# Mutating a minibinder against a *Percolomonas cosmopolitus* HMG box protein

The target is an HMG box domain-containing protein from *Percolomonas cosmopolitus*.

Target sequence: MNLLRLQQHQGAVFLVSRGAAAHYATATNVTKQPLVQEMETMKRRIREEKAKVSELKRQVKDLKGALVKAQKTGKKRVRKDPNAPKRPLSAYLVYANEVRDDVAKSVQEEVGKYDVGAIGKKIGAKWHDLSDSEKEPYFEKQRTLKQEYEQEMLAYEQSVKLEETI

Starting minibinder: MSEEEEEEEEEEELEEAMFQLFFIRSLLYSGPDTLEELLMLREALEELLEEVPDNPALRRRVRRAMREVERKIRELEEEERRRRS

Predicted complex (target, then binder):
């Protein structure tokens, strides 16, 4: 558009209508060949990156398929060493296990079914309503269980290490 | 061990993991009062993520809960820093 004048901006080029081909060629101080080459280089890099992404997605799909097959074949085998010590219960879980049956029964009477979500919510609310002194026995039990686990884990690690040496 | 015994064990593991997830989420929803409680919930979720069966949907839910706990920890740490400054 002839009404659109070229504005002097450092590094800026404005579109000019009507007769733009001549004005555009005159107004640009940019060497067209380097910019076109840079754009073509960027387009090539984008295509290469898209191809890499596609290949990685294919590899992820193949690995997921192989993992599923290995897990199905191996799930008849122990996934974790059965001789390894079990993790210690947290204070929350000590409490939850203590009240779980009573809360589950209450939820079943209220809702008419066994609802794991409702049970968890109710136990969580009951824990929140406990005072700090009422929670302390469960934290004490957690500390005891954690100490026992650490001792069992140390013995387990020594037994695994000995088996590897032999 | 029979296939039925192995399938029962797997179902029990999944049910327990779901119970723990719902329970931990309930504690999180109830609004833990202290940084100590949030740190314990984070530890519980980390342990659950290590033990959860290879079930992508369940693992995603555990990771989502983990992000929420960590967000709340950052908020409480920021509040405590402001009170001390």
């Amino acid at each position: 558009m002839n009404l659109l004048r070229l504005q002097q901006h450092q590094g800026a080029v404005f579109l000019v209508s009507r007769g733009a081909a001549a004005h555009y060629a005159t107004a640009t101080n940019v060497t067209k060949q380097p910019l076109v080459q840079e754009m073509e280089t960027m387009k090539r890099r984008i295509r290469e990156e898209k191809a890499k992404v596609s290949e990685l997605k294919r590899q992820v799909k193949d690995l997921k398929g192989a993992l599923v097959k290995a897990q199905k074949t191996g799930k008849k085998r122990v996934r974790k060493d059965p001789n390894a010590p079990k993790r210690p219960l947290s204070a929350y879980l000590v409490y939850a296990n203590e009240v779980r049956d009573d809360v589950a029964k209450s939820v079943q009477e209220e809702v008419g079914k066994y609802d794991v979500g409702a049970i968890g919510k109710k136990i969580g609310a009951k824990w929140h309503d406990l005072s700090d002194s009422e929670k302390e026995p469960y934290f004490e039990k957690q500390r005891t269980l954690k100490q026992e686990y650490e001792q069992e884990m140390l013995a387990y690690e020594q037994s695994v290490k000995l088996e590897e040496t032999i | 061990m029979s296939e039925e015994e192995e399938e029962e064990e797997e179902e029990e593991e999944l049910e327990e993991a779901m119970f723990q997830l719902f329970f931990i989420r309930s504690l999180l929803y109830s609004g833990p009062d202290t940084l100590e409680e949030l740190l314990m919930l984070r530890e519980a979720l980390e342990e659950l993520l290590e033990e959860v069966p290879d079930n992508p949907a369940l693992r995603r839910r555990v990771r989502r809960a983990m992000r929420e706990v960590e967000r709340k920890i950052r908020e409480l740490e920021e509040e405590e820093r402001r009170r001390r400054s």

All structures and binding outcomes described here are computational predictions rather than measurements.

## 1. Positions 48 and 53

L48E/P53E is predicted to impair binding severely relative to the starting design. Neither L48, in the binder's helix 2, nor P53, in the following loop, holds a steady target contact, and the candidate cannot be docked reliably. The contacts offer no explanation, although replacing a leucine and a proline with glutamates could disturb the binder's own fold.

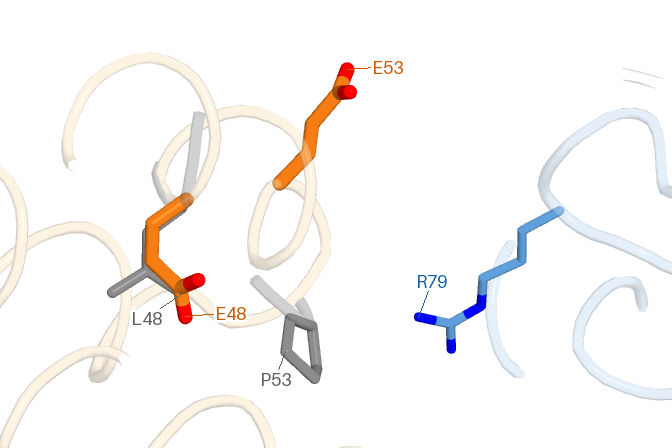
L48E/P53E near target R79, overlaid on the earlier pose, with old side chains gray, new ones orange and target residues blue. Here and below, any dashes link polar atoms that lie close in one sampled model; a bond that most other predictions lack is treated as absent in the text.

## 2. Positions 22, 30, 40 and 54

F22T/S30A/M40F/D54N is a poorer predicted binder. Originally, binder F22 rests on target G117, S30 on target H128 and M40 on target F139, while D54 only grazes the surface. The candidate's placement is uncertain, and no individual mutation can be blamed.

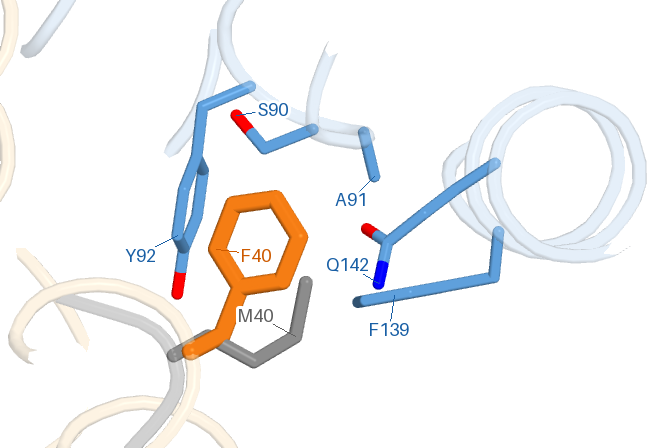
M40F, overlaid on the earlier pose, beside target S90, A91, Y92, F139 and Q142.

## 3. Position 27

With L27A, the modelled interaction gets weaker. The helix 1 leucine lies against target Y92, G124 and W127. No dependable pose emerges for the alanine, but its methyl group is probably too small to fill this aromatic-lined site.

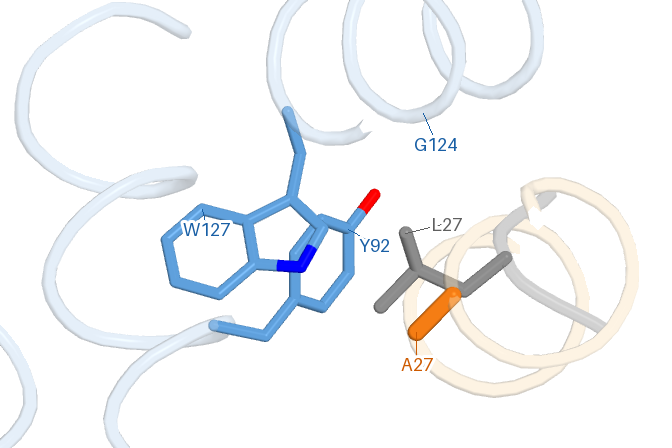
L27A with target Y92, G124 and W127.

## 4. Positions 10 and 37

E10D/E37D is predicted to diminish binding. Binder E10 merely brushes target K75, whereas E37 forms a salt bridge with target K135. Aspartate keeps the charge but shortens the reach, which may strain that bridge; the unresolved pose and the paired mutation leave this unconfirmed.

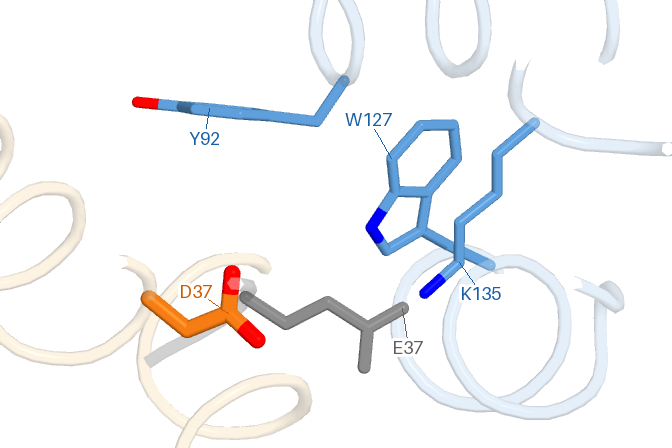
E37D with target Y92, W127 and K135.

## 5. Positions 27, 33, 41 and 48

L27Q/D33E/L41M/L48M is a much poorer predicted binder. Binder L27 and L41 both lean on target Y92, while D33 and L48 make little or no contact. A polar amide at 27 plausibly suits the aromatic site badly, but the mutations arrive together and yield no trustworthy arrangement.

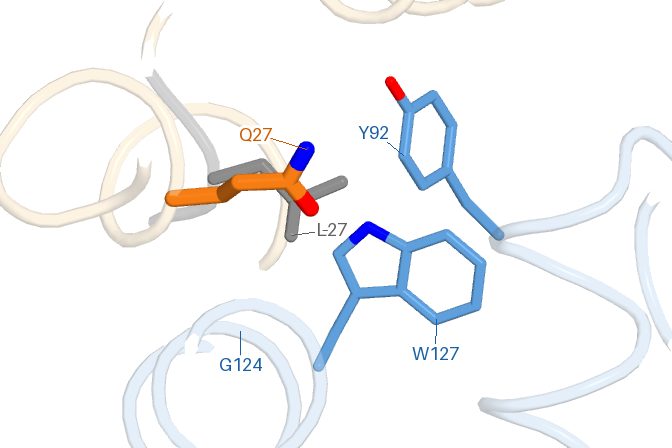
L27Q, overlaid on the earlier pose, with target Y92, G124 and W127.

## 6. Positions 6, 27, 37 and 51

E6D/L27A/E37Q/E51R is predicted to impair binding sharply. Binder E6, E37 and E51 originally form salt bridges with target K76, K135 and R87, respectively. These acids are now shortened, neutralized and reversed in charge, which may compound the cost of L27A alone. The new contacts cannot be assigned reliably.

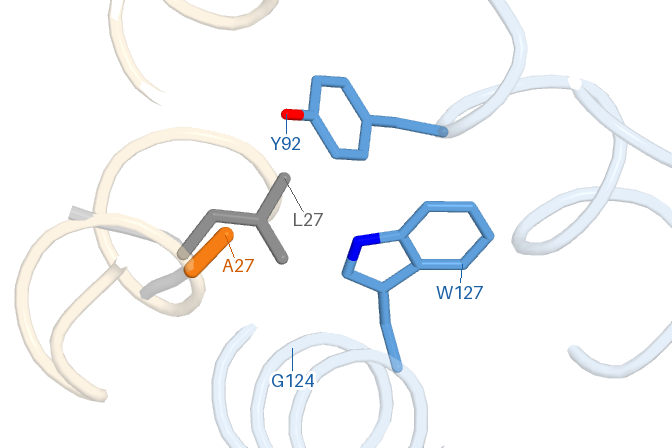
L27A, overlaid on the earlier pose, with target Y92, G124 and W127.

## 7. Positions 15 and 43

Under E15V/E43D, the modelled interaction gets much weaker. Binder E15 only skims target Y114, E43 has no stable partner, and the candidate's position is uncertain, so contacts do not explain the loss. Both replacements favor helices less than glutamate does, which might contribute.

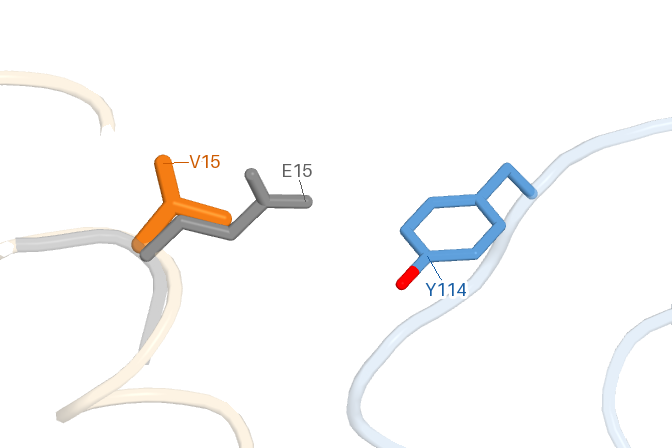
E15V, overlaid on the earlier pose, near target Y114.

## 8. Positions 19 and 23

F19Y/F23Y is a poorer predicted binder. These helix 1 phenylalanines cover a largely nonpolar target surface, F19 reaching V116, I119 and I123, and F23 reaching Y92, L93 and A96, among others. An added hydroxyl may be costly to bury there, though no credible pose shows whether either ring is at fault.

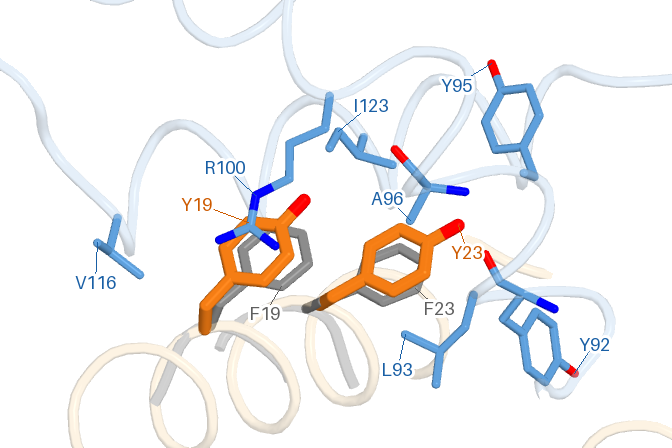
F19Y/F23Y, overlaid on the earlier pose, with target Y92, L93, Y95, A96, R100, V116 and I123.

## 9. Positions 36 and 47

E36R/E47N is predicted to boost binding greatly and becomes the working design. In helix 2, E36 has no steady partner, but R36 forms a salt bridge with target E136 and lies against F139. Binder N47 preserves the packing on target R87 and adds a hydrogen bond to the P88 backbone.

The pose shifts: binder M40 gains target S90 and A91, while binder L41 leaves target Y92. Both new side chains seem to complement their surroundings, but their contributions cannot be separated.

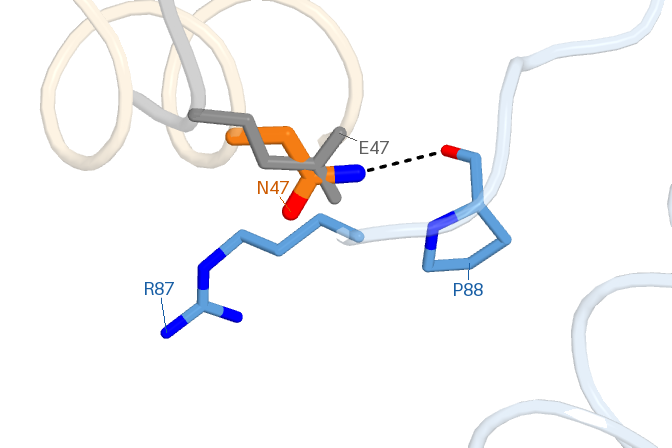
E47N with target R87 and P88.

## 10. Position 26

S26G is predicted to improve binding and is carried forward. The helix 1 serine hydrogen-bonds to the backbone of target G120 and K121, whereas glycine makes only glancing contact. As the pose adjusts, binder Y29 settles on target K121 and binder F23 leaves target G120. Removing the side chain may let the helices fit together better, outweighing the lost bonds.

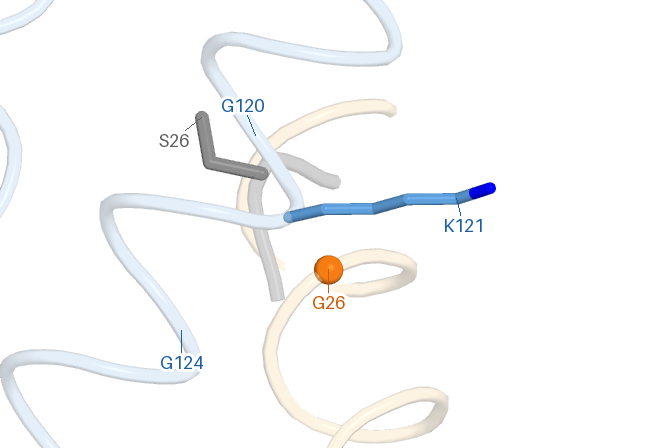
S26G with target G120, K121 and G124.

## 11. Positions 6, 9, 51 and 54

E6R/E9F/E51D/D54Y is a better predicted binder and becomes the working design. In the preceding pose, binder E6 and E9 lack steady partners. R6 now hydrogen-bonds to the backbone of target K80 and lies along R79 despite their like charges, while F9 covers target K80 and P82.

Binder D51 trades the glutamate's salt bridge with target K80 for one with R87. Binder Y54 rests on target A70 and V78, where aspartate made little contact. The pose shifts again, and binder E3 pairs with target R79. Broader coverage of this target loop probably helps, although no mutation is tested alone.

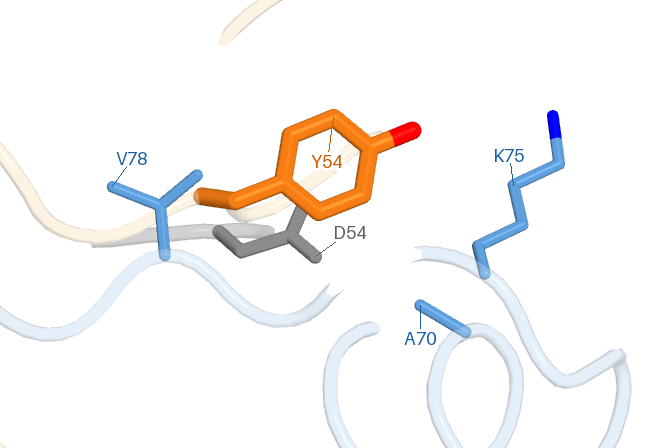
D54Y with target A70, K75 and V78, the old binder overlaid on the new pose.

## 12. Position 40

M40E is predicted to diminish binding severely. The helix 2 methionine nestles among target S90, A91, Y92 and F139. Glutamate retains F139 and hydrogen-bonds to the A91 backbone but gives up the other packing, and binder F22 also loses target G117. Burying a charge between aromatic residues probably costs more than the hydrogen bond repays.

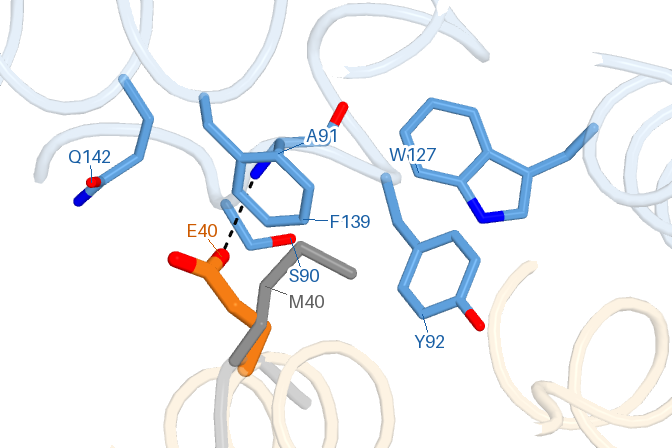
M40E with target S90, A91, Y92, W127, F139 and Q142.

## 13. Position 50

E50Q leaves predicted binding essentially unchanged and is not retained. The binder's salt bridge to target R87 becomes a hydrogen bond. A neutral polar partner appears sufficient, perhaps because binder D51 still supplies a countercharge.

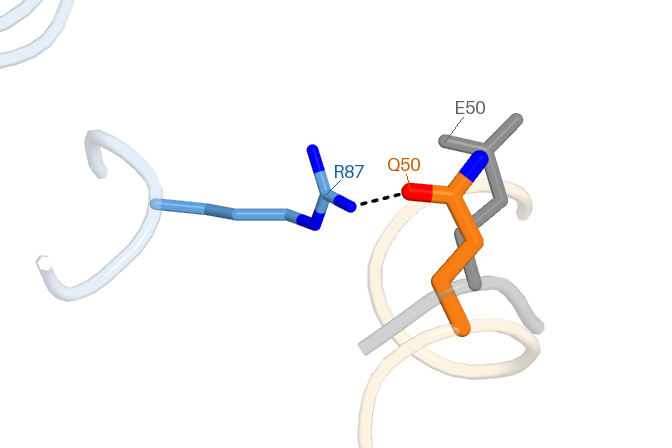
E50Q with target R87.

## 14. Positions 6, 15, 40 and 72

With R6E/E15R/M40F/K72R, the modelled interaction gets far weaker. Binder E6 gains a salt bridge with target R79, but binder E3 and E13 lose theirs with target R79 and K80. Binder R15 adds target L56 to its V60 contact, and position 72 stays off the interface.

Binder F40 touches target F139 and Q142 but relinquishes S90, A91 and Y92. A rigid ring may fit poorly here, consistent with candidate 2, although M40F is never isolated.

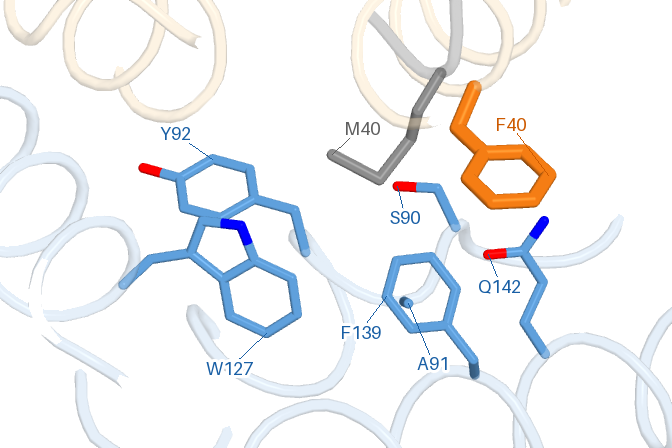
M40F with target S90, A91, Y92, W127, F139 and Q142.

## 15. Positions 19 and 44

F19L/A44S makes no appreciable difference to predicted binding, so the working design stands. Binder F19 sits against target L56, R100 and V116, whereas leucine only grazes this region. Binder S44 hydrogen-bonds to target S90, which alanine scarcely reaches. The effects may cancel, or both may be small.

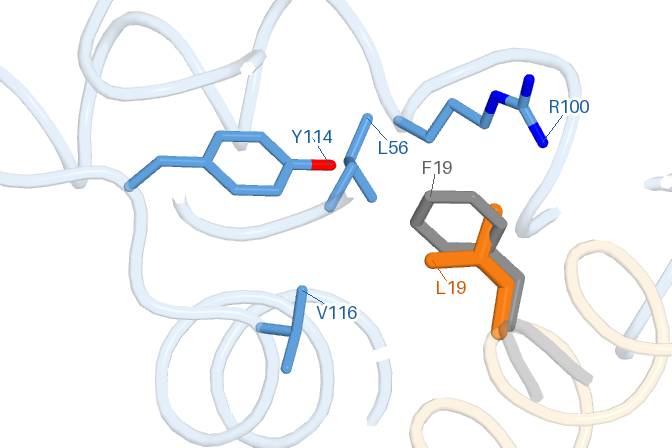
F19L with target L56, R100, Y114 and V116.

## 16. Positions 27 and 40

L27I/M40K is a far poorer predicted binder. Binder I27 keeps the leucine's contacts with target Y92, G124 and W127. Binder K40, however, retains only target F139, and the bridge from binder R36 to target E136 disappears. Given M40E, the charge at 40 is the likelier cause, though isoleucine is not cleared.

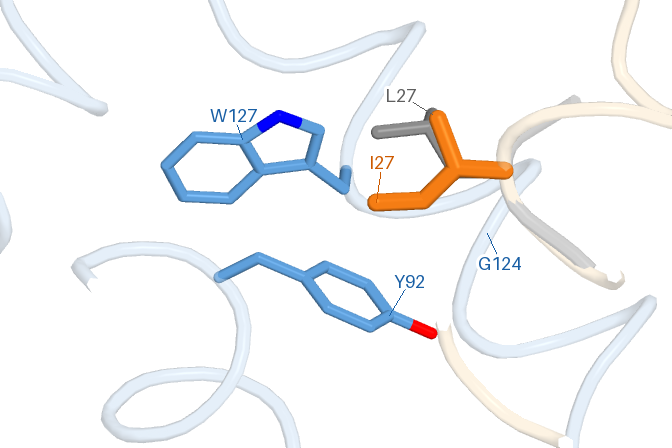
L27I with target Y92, G124 and W127.

## 17. Positions 20 and 37

Q20Y/E37Y is predicted to impair binding heavily. Binder Y20 keeps target L93, adds L89 and hydrogen-bonds to N97. Binder Y37 forfeits the glutamate's salt bridge with target K135 and hydrogen bond to W127, while binder F19 and F22 slip off target V116 and G117. Losing E37 is a plausible cause, but the larger residue at 20 could also displace helix 1.

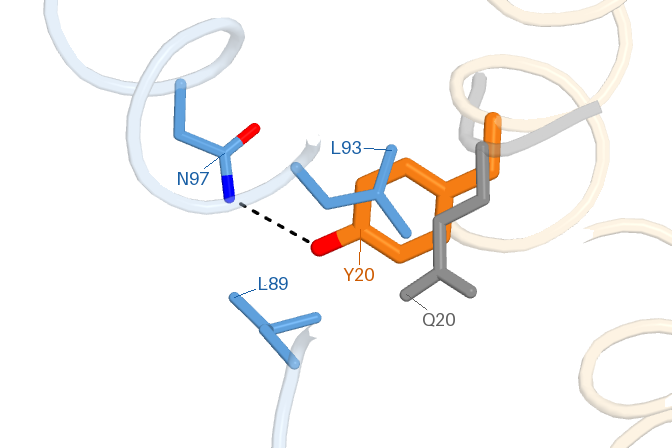
Q20Y with target L89, L93 and N97.

## What the predictions favor

The best design is candidate 11, which carries E6R/E9F/S26G/E36R/E47N/E51D/D54Y. It is a far better predicted binder than the start, with a confidently modelled interface.

Final sequence: MSEEEREEFEEEELEEAMFQLFFIRGLLYSGPDTLRELLMLREALENLLEDVPYNPALRRRVRRAMREVERKIRELEEEERRRRS

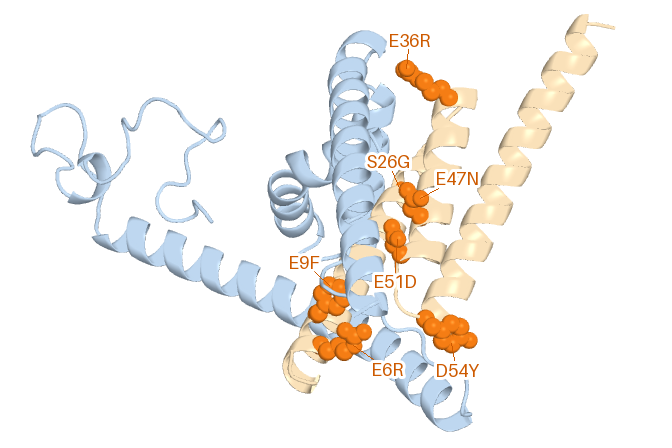
The final complex, with the target pale blue, the binder pale orange and side chains that differ from the start as orange spheres.

The predictions favor a nonpolar core in which binder F23, L27 and M40 surround target Y92. Single mutations support leucine over alanine at 27, methionine over glutamate at 40, and glycine over serine at 26. Binder F19 and F22 extend the packing to target V116, although leucine at 19 is tolerated alongside A44S.

Around this core, the favored polar residues match their local partners: binder R36 for target E136, E37 for target K135 and W127, and N47 and D51 for target R87. Position 50 accepts an acid or an amide. Binder R6, F9 and Y54 cover the target loop from V78 to P82, with support only as part of a combined change.

The predictions argue against a charge at 40 or a small residue at 27. With less certainty, because other mutations accompany them, they also disfavor phenylalanine at 40, glutamine at 27, tyrosines at both 19 and 23, and any tested replacement of E37.